How does an antibody grip a surface where prolines, glycines and a tryptophan lie alongside arginines and glutamates? It has to cover the nonpolar parts while leaving the charges and backbone groups with water or a suitable partner. That is the problem posed by our target, a bacterial glyoxalase-like domain-containing protein.

Here is the target: MTDSPQPARKPNPARAGVLFYAKDPARLSAFYERILGATVLHADADHRVLKSADTQLIIHAIPEQYSRDIVIASPPKAREEQAIKPFFTVASLEDAERAAEQCGGRAAGPVWPGPGMRVRNFCDPEGNIVHLREMLPG

And here is the starting antibody Fv: VH: QVQLQQSGPRLVRPSQTLSLTCAISGDSISSSDSVWNWIRQSPSRGLEWLGYTYYNLDEFNDYAVSVKSRITVNPDTSRNQFTLQLNSVTPEDTALYYCARDSYPLPFDYWGQGTLVTVSS VL: QSALTQPASVSGSPGQSITISCTGTSSDIGGNDFVSWYQQHPDKAPKVLLYYVNKRPSGVSSRFSGSKSGNTASLTISGLQAEDQADYHCSSTYKDEAFVFGGGTKLTVL

The two are predicted to dock like this:
């Protein structure tokens, strides 16, 4: 007799997510794993699924027949115009900058203040611009 | 220890391009912690922020709406300096021009000596 | 571009306290805590005096203090001294995308 199955888990708490297409999914995953403290839920040759406190990320390989002609500059060029700029909350912008540099990304502009927070654009290893924010106490 | 040294012409004719240079010592134009700005001052408008350059493995810039169509701010990493180019100047561009560093959390903590630029025929 | 409104001049006697106001909108002073103040003596570049509303850089006297309420920031100078005679400028960000300055206030110490 098999053991009784465990109770069903509650539905996935992530209610929104971001899907990135990447030439190098492992490298892009490492960046977001470090920056967000994300847990890897799944990883194979074609994609990775990450979960952070706030959201879920899917990083999917661009099929090789298309990606072989894509050249990512060194350092990667920031995308010039993005209609969508994802934002993520981090514990510290300073720690995020150090982690980003170790993973092929970088800060991409000044720190800006906001209500109860400070924010900064970052460039990931594939040139996507993302908006990181640090909530301030009080 | 950080010093900003400005250079450039003090007289520019209308319709020409105003070009100024800010040389940096005690810090690096490529520092990830530093944003490099141009600010001008005139009796009629007081202090007016013009734009910045931020260089961290690539160049990132932004400019004040009032001058955005005419301005370029360029880093020169080999000489540790940055420049202002303001095209199509008019007498309204007559001002005392400053370069300044923004190194969060201290905004505009170091300034150049200032360059009074007169735009007239 | 939006500008911040400061009184054109204020005056005080040594030992007094004075306050300089800086009024903006919900798009600048009222929308964030990135408020700074600069002291500028004649023929000199501005020098940062306060940042983040009320924080003092190393070396700035505790006689200088700052506050913000709604769309108005204030610089208070207590124990006024002759060397405080200068121009004072406030600054904030506009819609978190640009820096804006007040028109400046000339402080005369009598």
């Amino acid at each position: 007799m098999t053991d009784s199955p465990q109770p069903a888990r509650k539905p996935n708490p992530a209610r929104a997510g971001v899907l990135f297409y990447a030439k190098d999914p492992a490298r892009l995953s490492a960046f977001y794993e470090r920056i967000l403290g994300a847990t890897v839920l799944h990883a194979d040759a074609d994609h990775r699924v990450l979960k952070s406190a706030d959201t879920q990320l899917i990083i999917h390989a661009i099929p090789e027949q298309y990606s072989r002609d894509i050249v990512i500059a060194s350092p990667p060029k920031a995308r010039e115009e993005q209609a969508i700029k994802p934002f993520f909350t981090v514990a510290s912008l300073e720690d995020a900058e150090r982690a980003a540099e170790q993973c092929g990304g970088r800060a991409a502009g000044p720190v800006w203040p906001g209500p109860g927070m400070r924010v900064r654009n970052f460039c990931d290893p594939e040139g996507n611009i993302v908006h990181l924010r640090e909530m301030l106490p009080g | 220890q950080v010093q900003l040294q400005q250079s450039g012409p003090r007289l520019v004719r209308p319709s020409q391009t105003l070009s100024l240079t800010c040389a940096i010592s005690g810090d690096s134009i490529s520092s990830s912690d530093s944003v490099w700005n141009w600010i001008r001052q005139s009796p009629s408008r007081g202090l007016e922020w013009l734009g910045y350059t931020y260089y961290n493995l690539d160049e990132f810039n932004d400019y004040a709406v009032s001058v955005k169509s005419r301005i370029t701010v360029n880093p020169d990493t080999s000489r540790n300096q940055f420049t202002l180019q303001l095209n199509s100047v008019t007498p309204e561009d007559t001002a005392l021009y400053y370069c300044a560093r923004d190194s969060y959390p201290l905004p505009f903590d170091y300034w150049g000596q200032g360059t009074l630029v007169t735009v007239s025929s | 571009q939006s500008a911040l409104t400061q009184p054109a001049s204020v005056s005080g006697s040594p030992g007094q306290s004075i306050t300089i106001s800086c009024t903006g909108t919900s798009s600048d002073i009222g929308g964030n805590d990135f408020v700074s103040w600069y002291q500028q003596h004649p023929d000199k570049a501005p020098k940062v005096l306060l940042y983040y509303v009320n924080k003092r850089p190393s070396g700035v006297s505790s006689r200088f203090s700052g506050s913000k309420s709604g769309n108005t920031a204030s610089l208070t100078i207590s124990g006024l001294q002759a060397e405080d005679q200068a121009d004072y400028h406030c600054s904030s960000t506009y819609k978190d995308e640009a820096f804006v300055f007040g028109g400046g206030t000339k402080l005369t110490v009598l």

Every structure and binding outcome I describe is computed, and none comes from an experiment. HC and LC mark the antibody's heavy and light chains, each numbered sequentially rather than by an antibody convention. The starting design is our first lead.

## Candidate 1: HC Ser32→Tyr

We begin with HC Ser32→Tyr, and its predicted effect is unfavorable for binding. The serine, in CDR-H1, hydrogen-bonds to target Glu97 and makes a backbone hydrogen bond with target Arg120. With tyrosine, the antibody cannot be placed reliably. The ring may fit poorly here, but that is an inference. We keep serine.

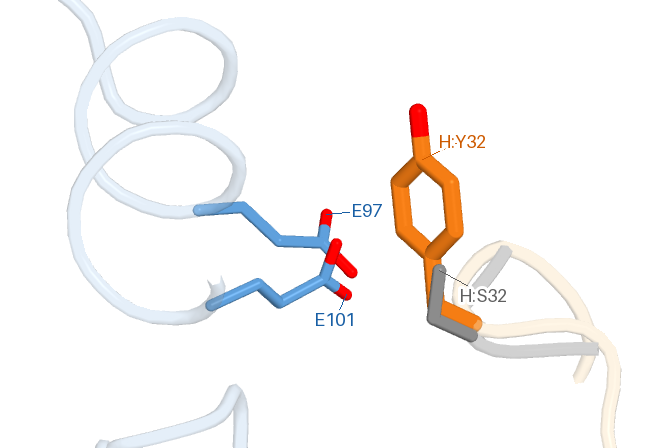
HC Ser32→Tyr is overlaid on the lead's pose near target Glu97 and Glu101, with the old side chain gray, the new one orange and target residues blue. These views use one predicted model apiece and draw its polar contacts as dashes; the text goes by what most predictions agree on, which may be fewer bonds.

## Candidate 2: HC Tyr104→Leu

With HC Tyr104→Leu, predicted affinity for the target falls. This CDR-H3 tyrosine rests against target Val111 and Arg118. Leucine is hydrophobic too, but lacks the flat ring and polar tip that can suit an arginine neighbor. Its complex is too uncertain to show new contacts, and the lead stands.

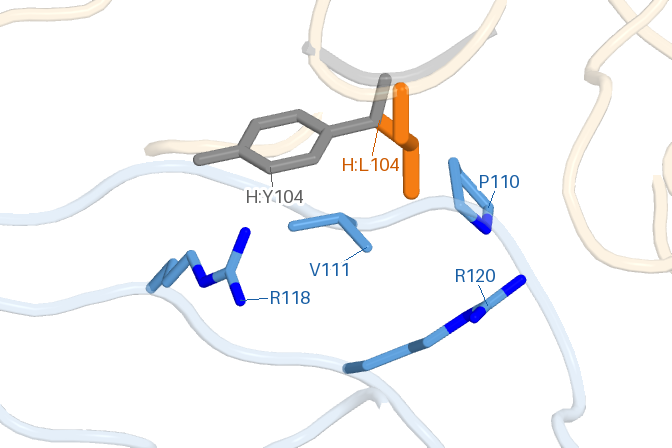
HC Tyr104→Leu is superimposed on the lead's pose beside target Pro110, Val111, Arg118 and Arg120.

## Candidate 3: HC Tyr104→Phe

I'd call HC Tyr104→Phe a predicted loser for binding. The ring that meets target Val111 and Arg118 survives and only the hydroxyl goes, yet no dependable binding geometry emerges. I infer that the hydroxyl matters, although the lead's contacts show no hydrogen bond to explain why. Tyrosine stays.

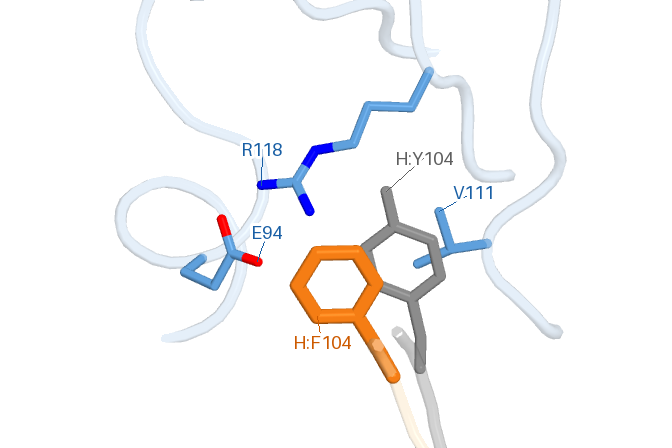
HC Tyr104→Phe is laid onto the lead's pose with target Glu94, Val111 and Arg118.

## Candidate 4: HC Asn56→Tyr

HC Asn56→Tyr seems to diminish computed affinity. In CDR-H2, the asparagine lies against target Arg106, makes a backbone hydrogen bond with it, and hydrogen-bonds to the backbone of target Ala107. A bulky ring probably cannot reproduce that compact amide's fit, though the variant's placement is unresolved. We set it aside.

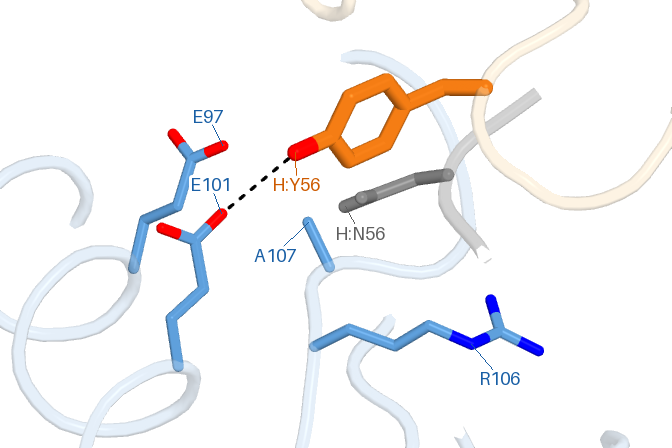
HC Asn56→Tyr is shown with target Glu97, Glu101, Arg106 and Ala107.

## Candidate 5: HC Tyr104→Val

Introduced into the current lead, HC Tyr104→Val produces a predicted loss in binding. Valine is probably too short to span target Val111 and Arg118 as tyrosine does, but there is no trustworthy structure to check. Like leucine and phenylalanine, it lacks the combination of ring and hydroxyl, which we retain.

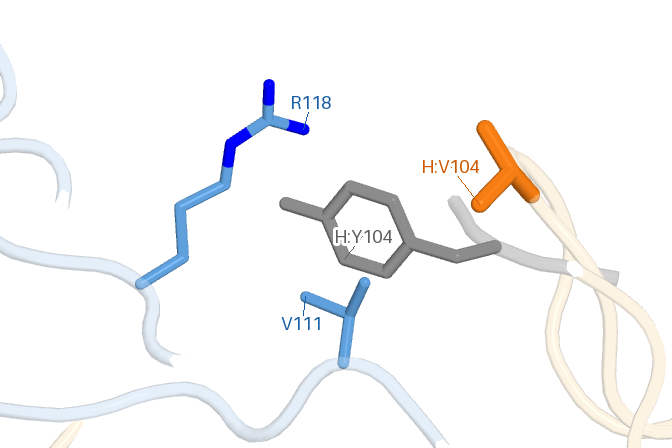
HC Tyr104→Val is overlaid on the lead's pose next to target Val111 and Arg118.

## Candidate 6: HC Ser32→Lys

When HC Ser32→Lys enters the current lead, predicted binding improves greatly. Where serine offers target Glu97 a hydrogen bond, lysine lies along it and forms a salt bridge. The backbone hydrogen bond with target Arg120 persists, while HC Phe60 loses contact with target Ala78.

A flexible, positively charged side chain plausibly suits this acidic helix. Added size alone is an unlikely explanation, given how tyrosine fares here. This candidate becomes the current lead.

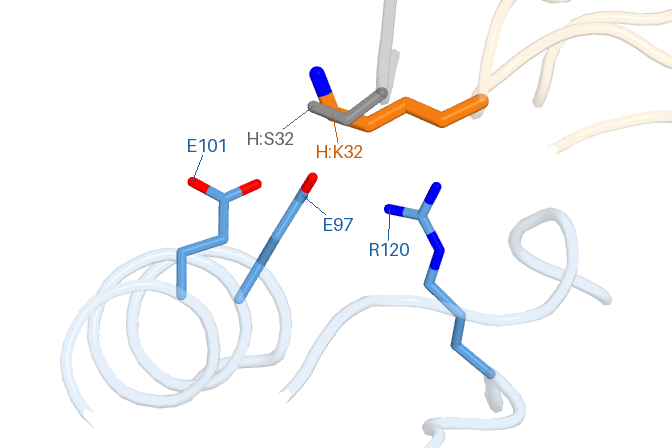
HC Ser32→Lys appears with target Glu97, Glu101 and Arg120.

## Candidate 7: HC Asp102→Phe

Next is HC Asp102→Phe, and its computed effect is favorable for binding. The CDR-H3 aspartate only grazes target Trp112, whereas phenylalanine settles against it. LC Asn32 also gains contact with target Pro115. A nonpolar ring is probably a better neighbor for the indole than a carboxylate, which is costly to shield from water. We carry it forward with the lysine.

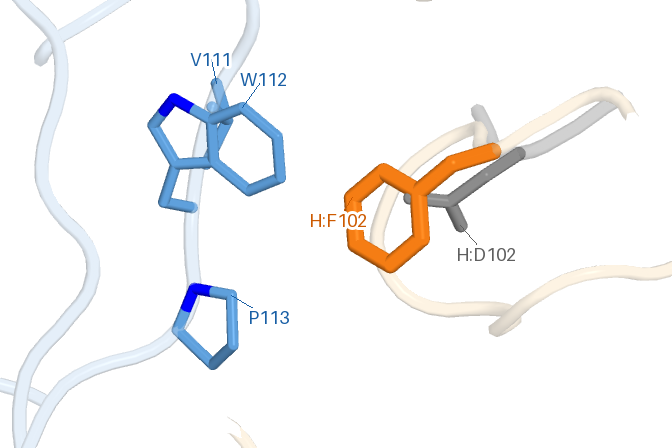
HC Asp102→Phe is shown beside target Val111, Trp112 and Pro113.

## Candidate 8: HC Tyr54→Lys

With HC Tyr54→Lys, modelled affinity falls sharply. This CDR-H2 tyrosine covers target Ala108, Gly109 and Pro110 and hydrogen-bonds to target Arg120. The lysine variant finds no convincing placement. My reading is that it gives up a broad packing surface and brings positive charge toward an arginine. The lead is unchanged.

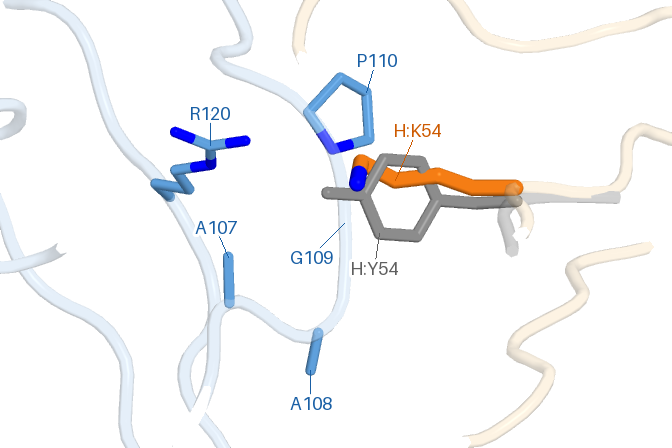
HC Tyr54→Lys is superimposed on the lead's pose near target Ala107 through Pro110 and Arg120.

## Candidate 9: HC Val35→Ser

I'd call HC Val35→Ser a predicted winner for binding. In the current lead, this CDR-H1 valine touches target Pro110 and Trp112, while serine keeps only the proline. HC Tyr52 now meets target Pro110, and HC Phe60 reaches target Cys123. Meanwhile HC Phe102 loses its packing with target Trp112, and LC Asn32 leaves target Pro115.

The smaller residue may let the loops settle differently, but these mixed changes do not clearly explain the gain. Serine joins the current lead.

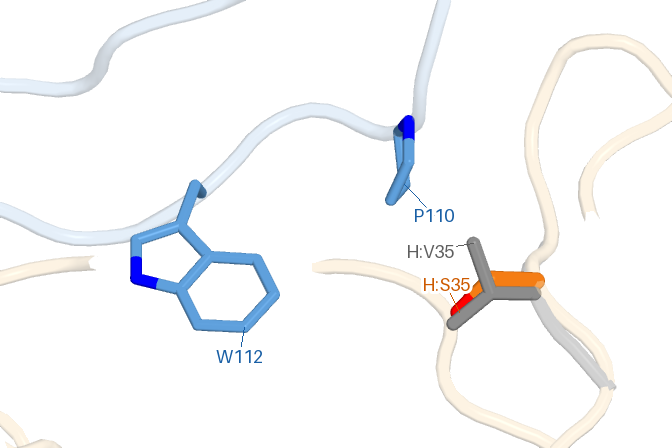
HC Val35→Ser appears with target Pro110 and Trp112.

## Candidate 10: HC Leu57→Asp

HC Leu57→Asp seems to leave predicted affinity intact. The CDR-H2 leucine contacts target Pro75 and Arg106, and aspartate retains just the proline. You might expect a salt bridge to the arginine, but none appears. The position looks tolerant of this exchange, and we stay with leucine.

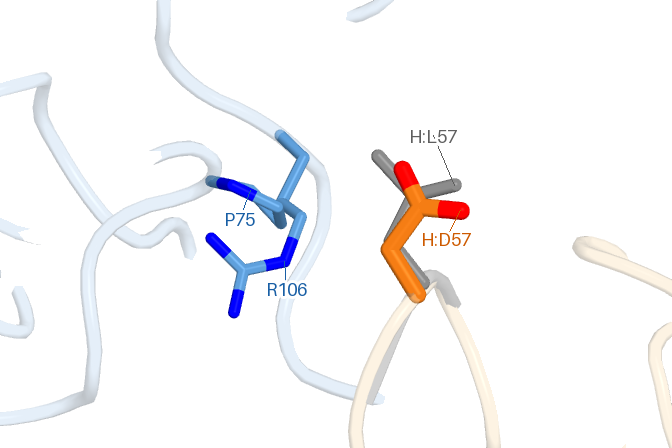
HC Leu57→Asp is shown near target Pro75 and Arg106.

## Candidate 11: HC Tyr54→Arg

Introduced into the current lead, HC Tyr54→Arg produces a large loss in computed binding. We give up tyrosine's cover over target Ala108 through Pro110 and its hydrogen bond to target Arg120, and get no reliable complex in return. Arginine has a flat end group, but its charge may be unwelcome beside another arginine. Tyrosine remains.

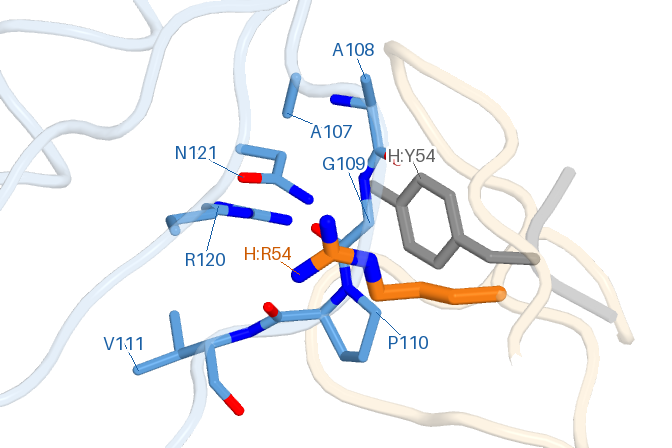
HC Tyr54→Arg is laid onto the lead's pose with target Ala107 through Val111, Arg120 and Asn121.

## Candidate 12: LC Phe99→Leu

When LC Phe99→Leu is introduced, predicted binding holds steady. Either side chain at this CDR-L3 position leans on target Trp112, and with leucine, HC Phe102 regains its contact with that tryptophan. Nonpolar bulk appears sufficient here, even without a ring. With no clear advantage, the mutation is not carried forward.

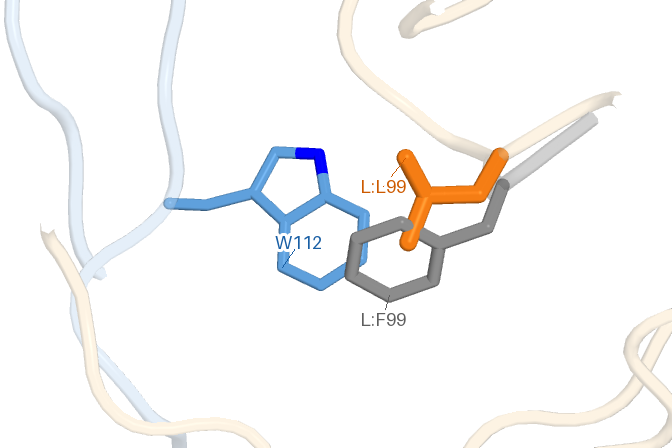
LC Phe99→Leu is shown against target Trp112.

## Candidate 13: HC Asn56→Ser

For HC Asn56→Ser, the predicted effect is strongly unfavorable for binding. Asparagine's hydrogen bonds with target Arg106 and Ala107 disappear, and serine makes no lasting contact. HC Tyr54 also loses target Ala108, and HC Phe60 loses target Cys123. A new salt bridge from HC Asp58 to target Arg106 evidently does not compensate.

Since both a larger and a smaller residue do worse, I infer that the amide's reach and geometry matter. We keep asparagine.

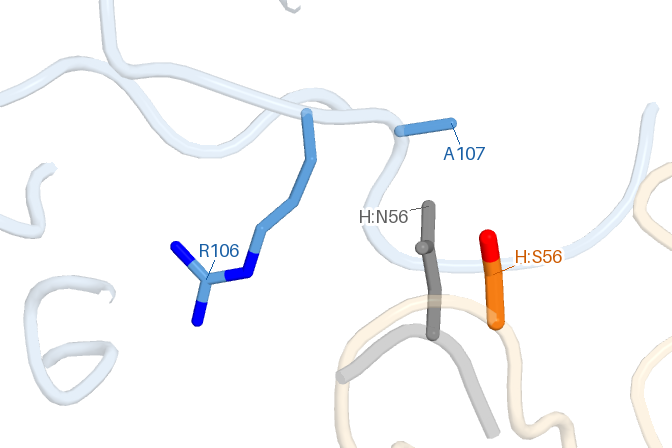
HC Asn56→Ser appears beside target Arg106 and Ala107.

## Candidate 14: HC Tyr54→Leu

With HC Tyr54→Leu, expected affinity drops steeply. Leucine still touches target Gly109 and Pro110, but loses target Ala108 and the hydrogen bond to target Arg120. Elsewhere, HC Lys32 gains a salt bridge to target Glu97, which the current lead no longer has, while HC Asp33 brings a like charge near that glutamate.

Leucine is uncharged, so repulsion cannot explain all the results at this position. What its replacements share is the loss of tyrosine's ring and hydroxyl. The lead stands.

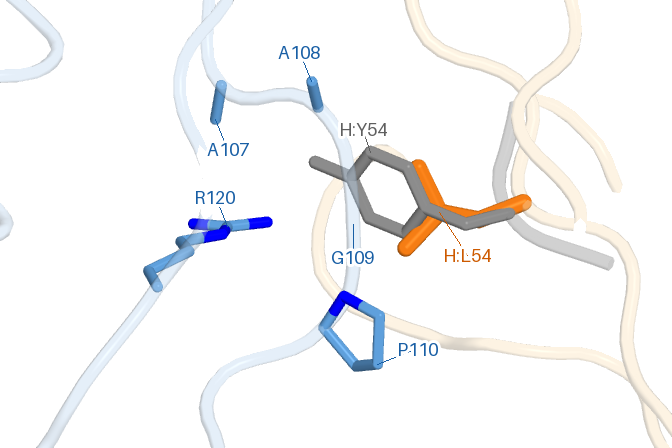
HC Tyr54→Leu is shown with target Ala107 through Pro110 and Arg120.

## Candidate 15: LC Phe34→Ser

I'd call LC Phe34→Ser neutral for predicted binding. Both residues at this CDR-L1 position touch target Pro113. LC Asp33 gains a hydrogen bond to the backbone of target Gly116, LC Tyr52 replaces LC Thr93 against target Pro113, and HC Tyr52 leaves target Pro110. These changes may roughly cancel, and phenylalanine stays.

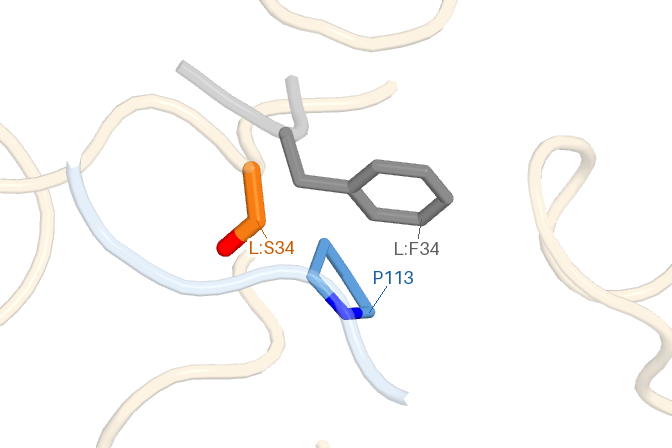
LC Phe34→Ser appears next to target Pro113.

## Candidate 16: LC Asp96→Phe

LC Asp96→Phe seems to leave computed affinity about where it is. The CDR-L3 aspartate makes a backbone hydrogen bond with target Trp112. Phenylalanine instead spreads across target Pro113, Gly114, Pro115, Met117 and Val119. LC Asn32 picks up target Gly114, while HC Tyr104 loses target Trp112. The broader packing may only repay what is lost, so we keep aspartate.

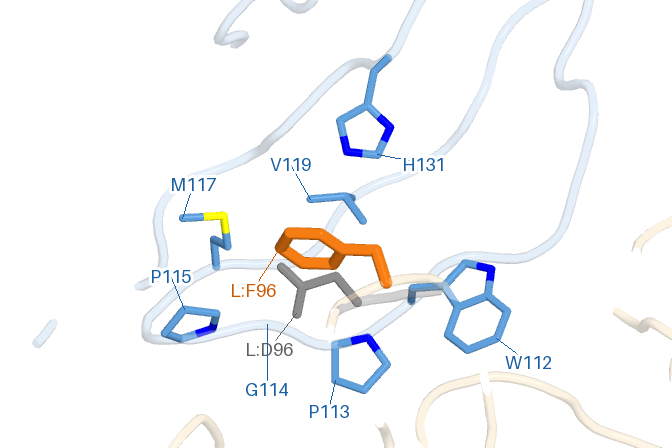
LC Asp96→Phe is shown among target Trp112 through Pro115, Met117, Val119 and His131.

## What this target wants

The best design in the series is candidate 9, carrying HC Ser32→Lys, HC Asp102→Phe and HC Val35→Ser. It is predicted to bind far better than the start, with a confidently modelled interface.

Here is its sequence: VH: QVQLQQSGPRLVRPSQTLSLTCAISGDSISSKDSSWNWIRQSPSRGLEWLGYTYYNLDEFNDYAVSVKSRITVNPDTSRNQFTLQLNSVTPEDTALYYCARFSYPLPFDYWGQGTLVTVSS VL: QSALTQPASVSGSPGQSITISCTGTSSDIGGNDFVSWYQQHPDKAPKVLLYYVNKRPSGVSSRFSGSKSGNTASLTISGLQAEDQADYHCSSTYKDEAFVFGGGTKLTVL

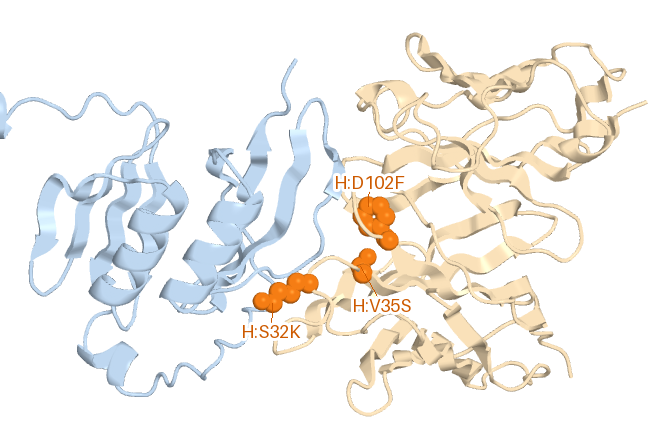
The whole final complex shows the target in pale blue and the antibody in pale orange, with side chains that differ from the start as orange spheres.

The predictions favor an interface carried mainly by the heavy chain. HC Tyr54 supplies a ring over target Ala108 through Pro110 and a hydrogen bond to target Arg120. HC Asn56 fits a compact amide beside target Arg106 and Ala107, and HC Tyr104 lies against target Val111 through Pro113 and Arg118.

They also favor a flexible positive charge at HC position 32, facing the acidic helix, where its salt-bridge partner in the final model is target Glu101. Small, polar serine is preferred to valine at HC position 35. Phenylalanine is preferred to aspartate at HC position 102, although its packing with target Trp112 does not persist in the final model.

HC position 57 and LC positions 34, 96 and 99 each tolerate the replacement tried, without a predicted gain. What the predictions advise against is putting tyrosine at HC position 32, resizing HC Asn56, or giving up the hydroxyl-bearing ring of HC Tyr54 or HC Tyr104.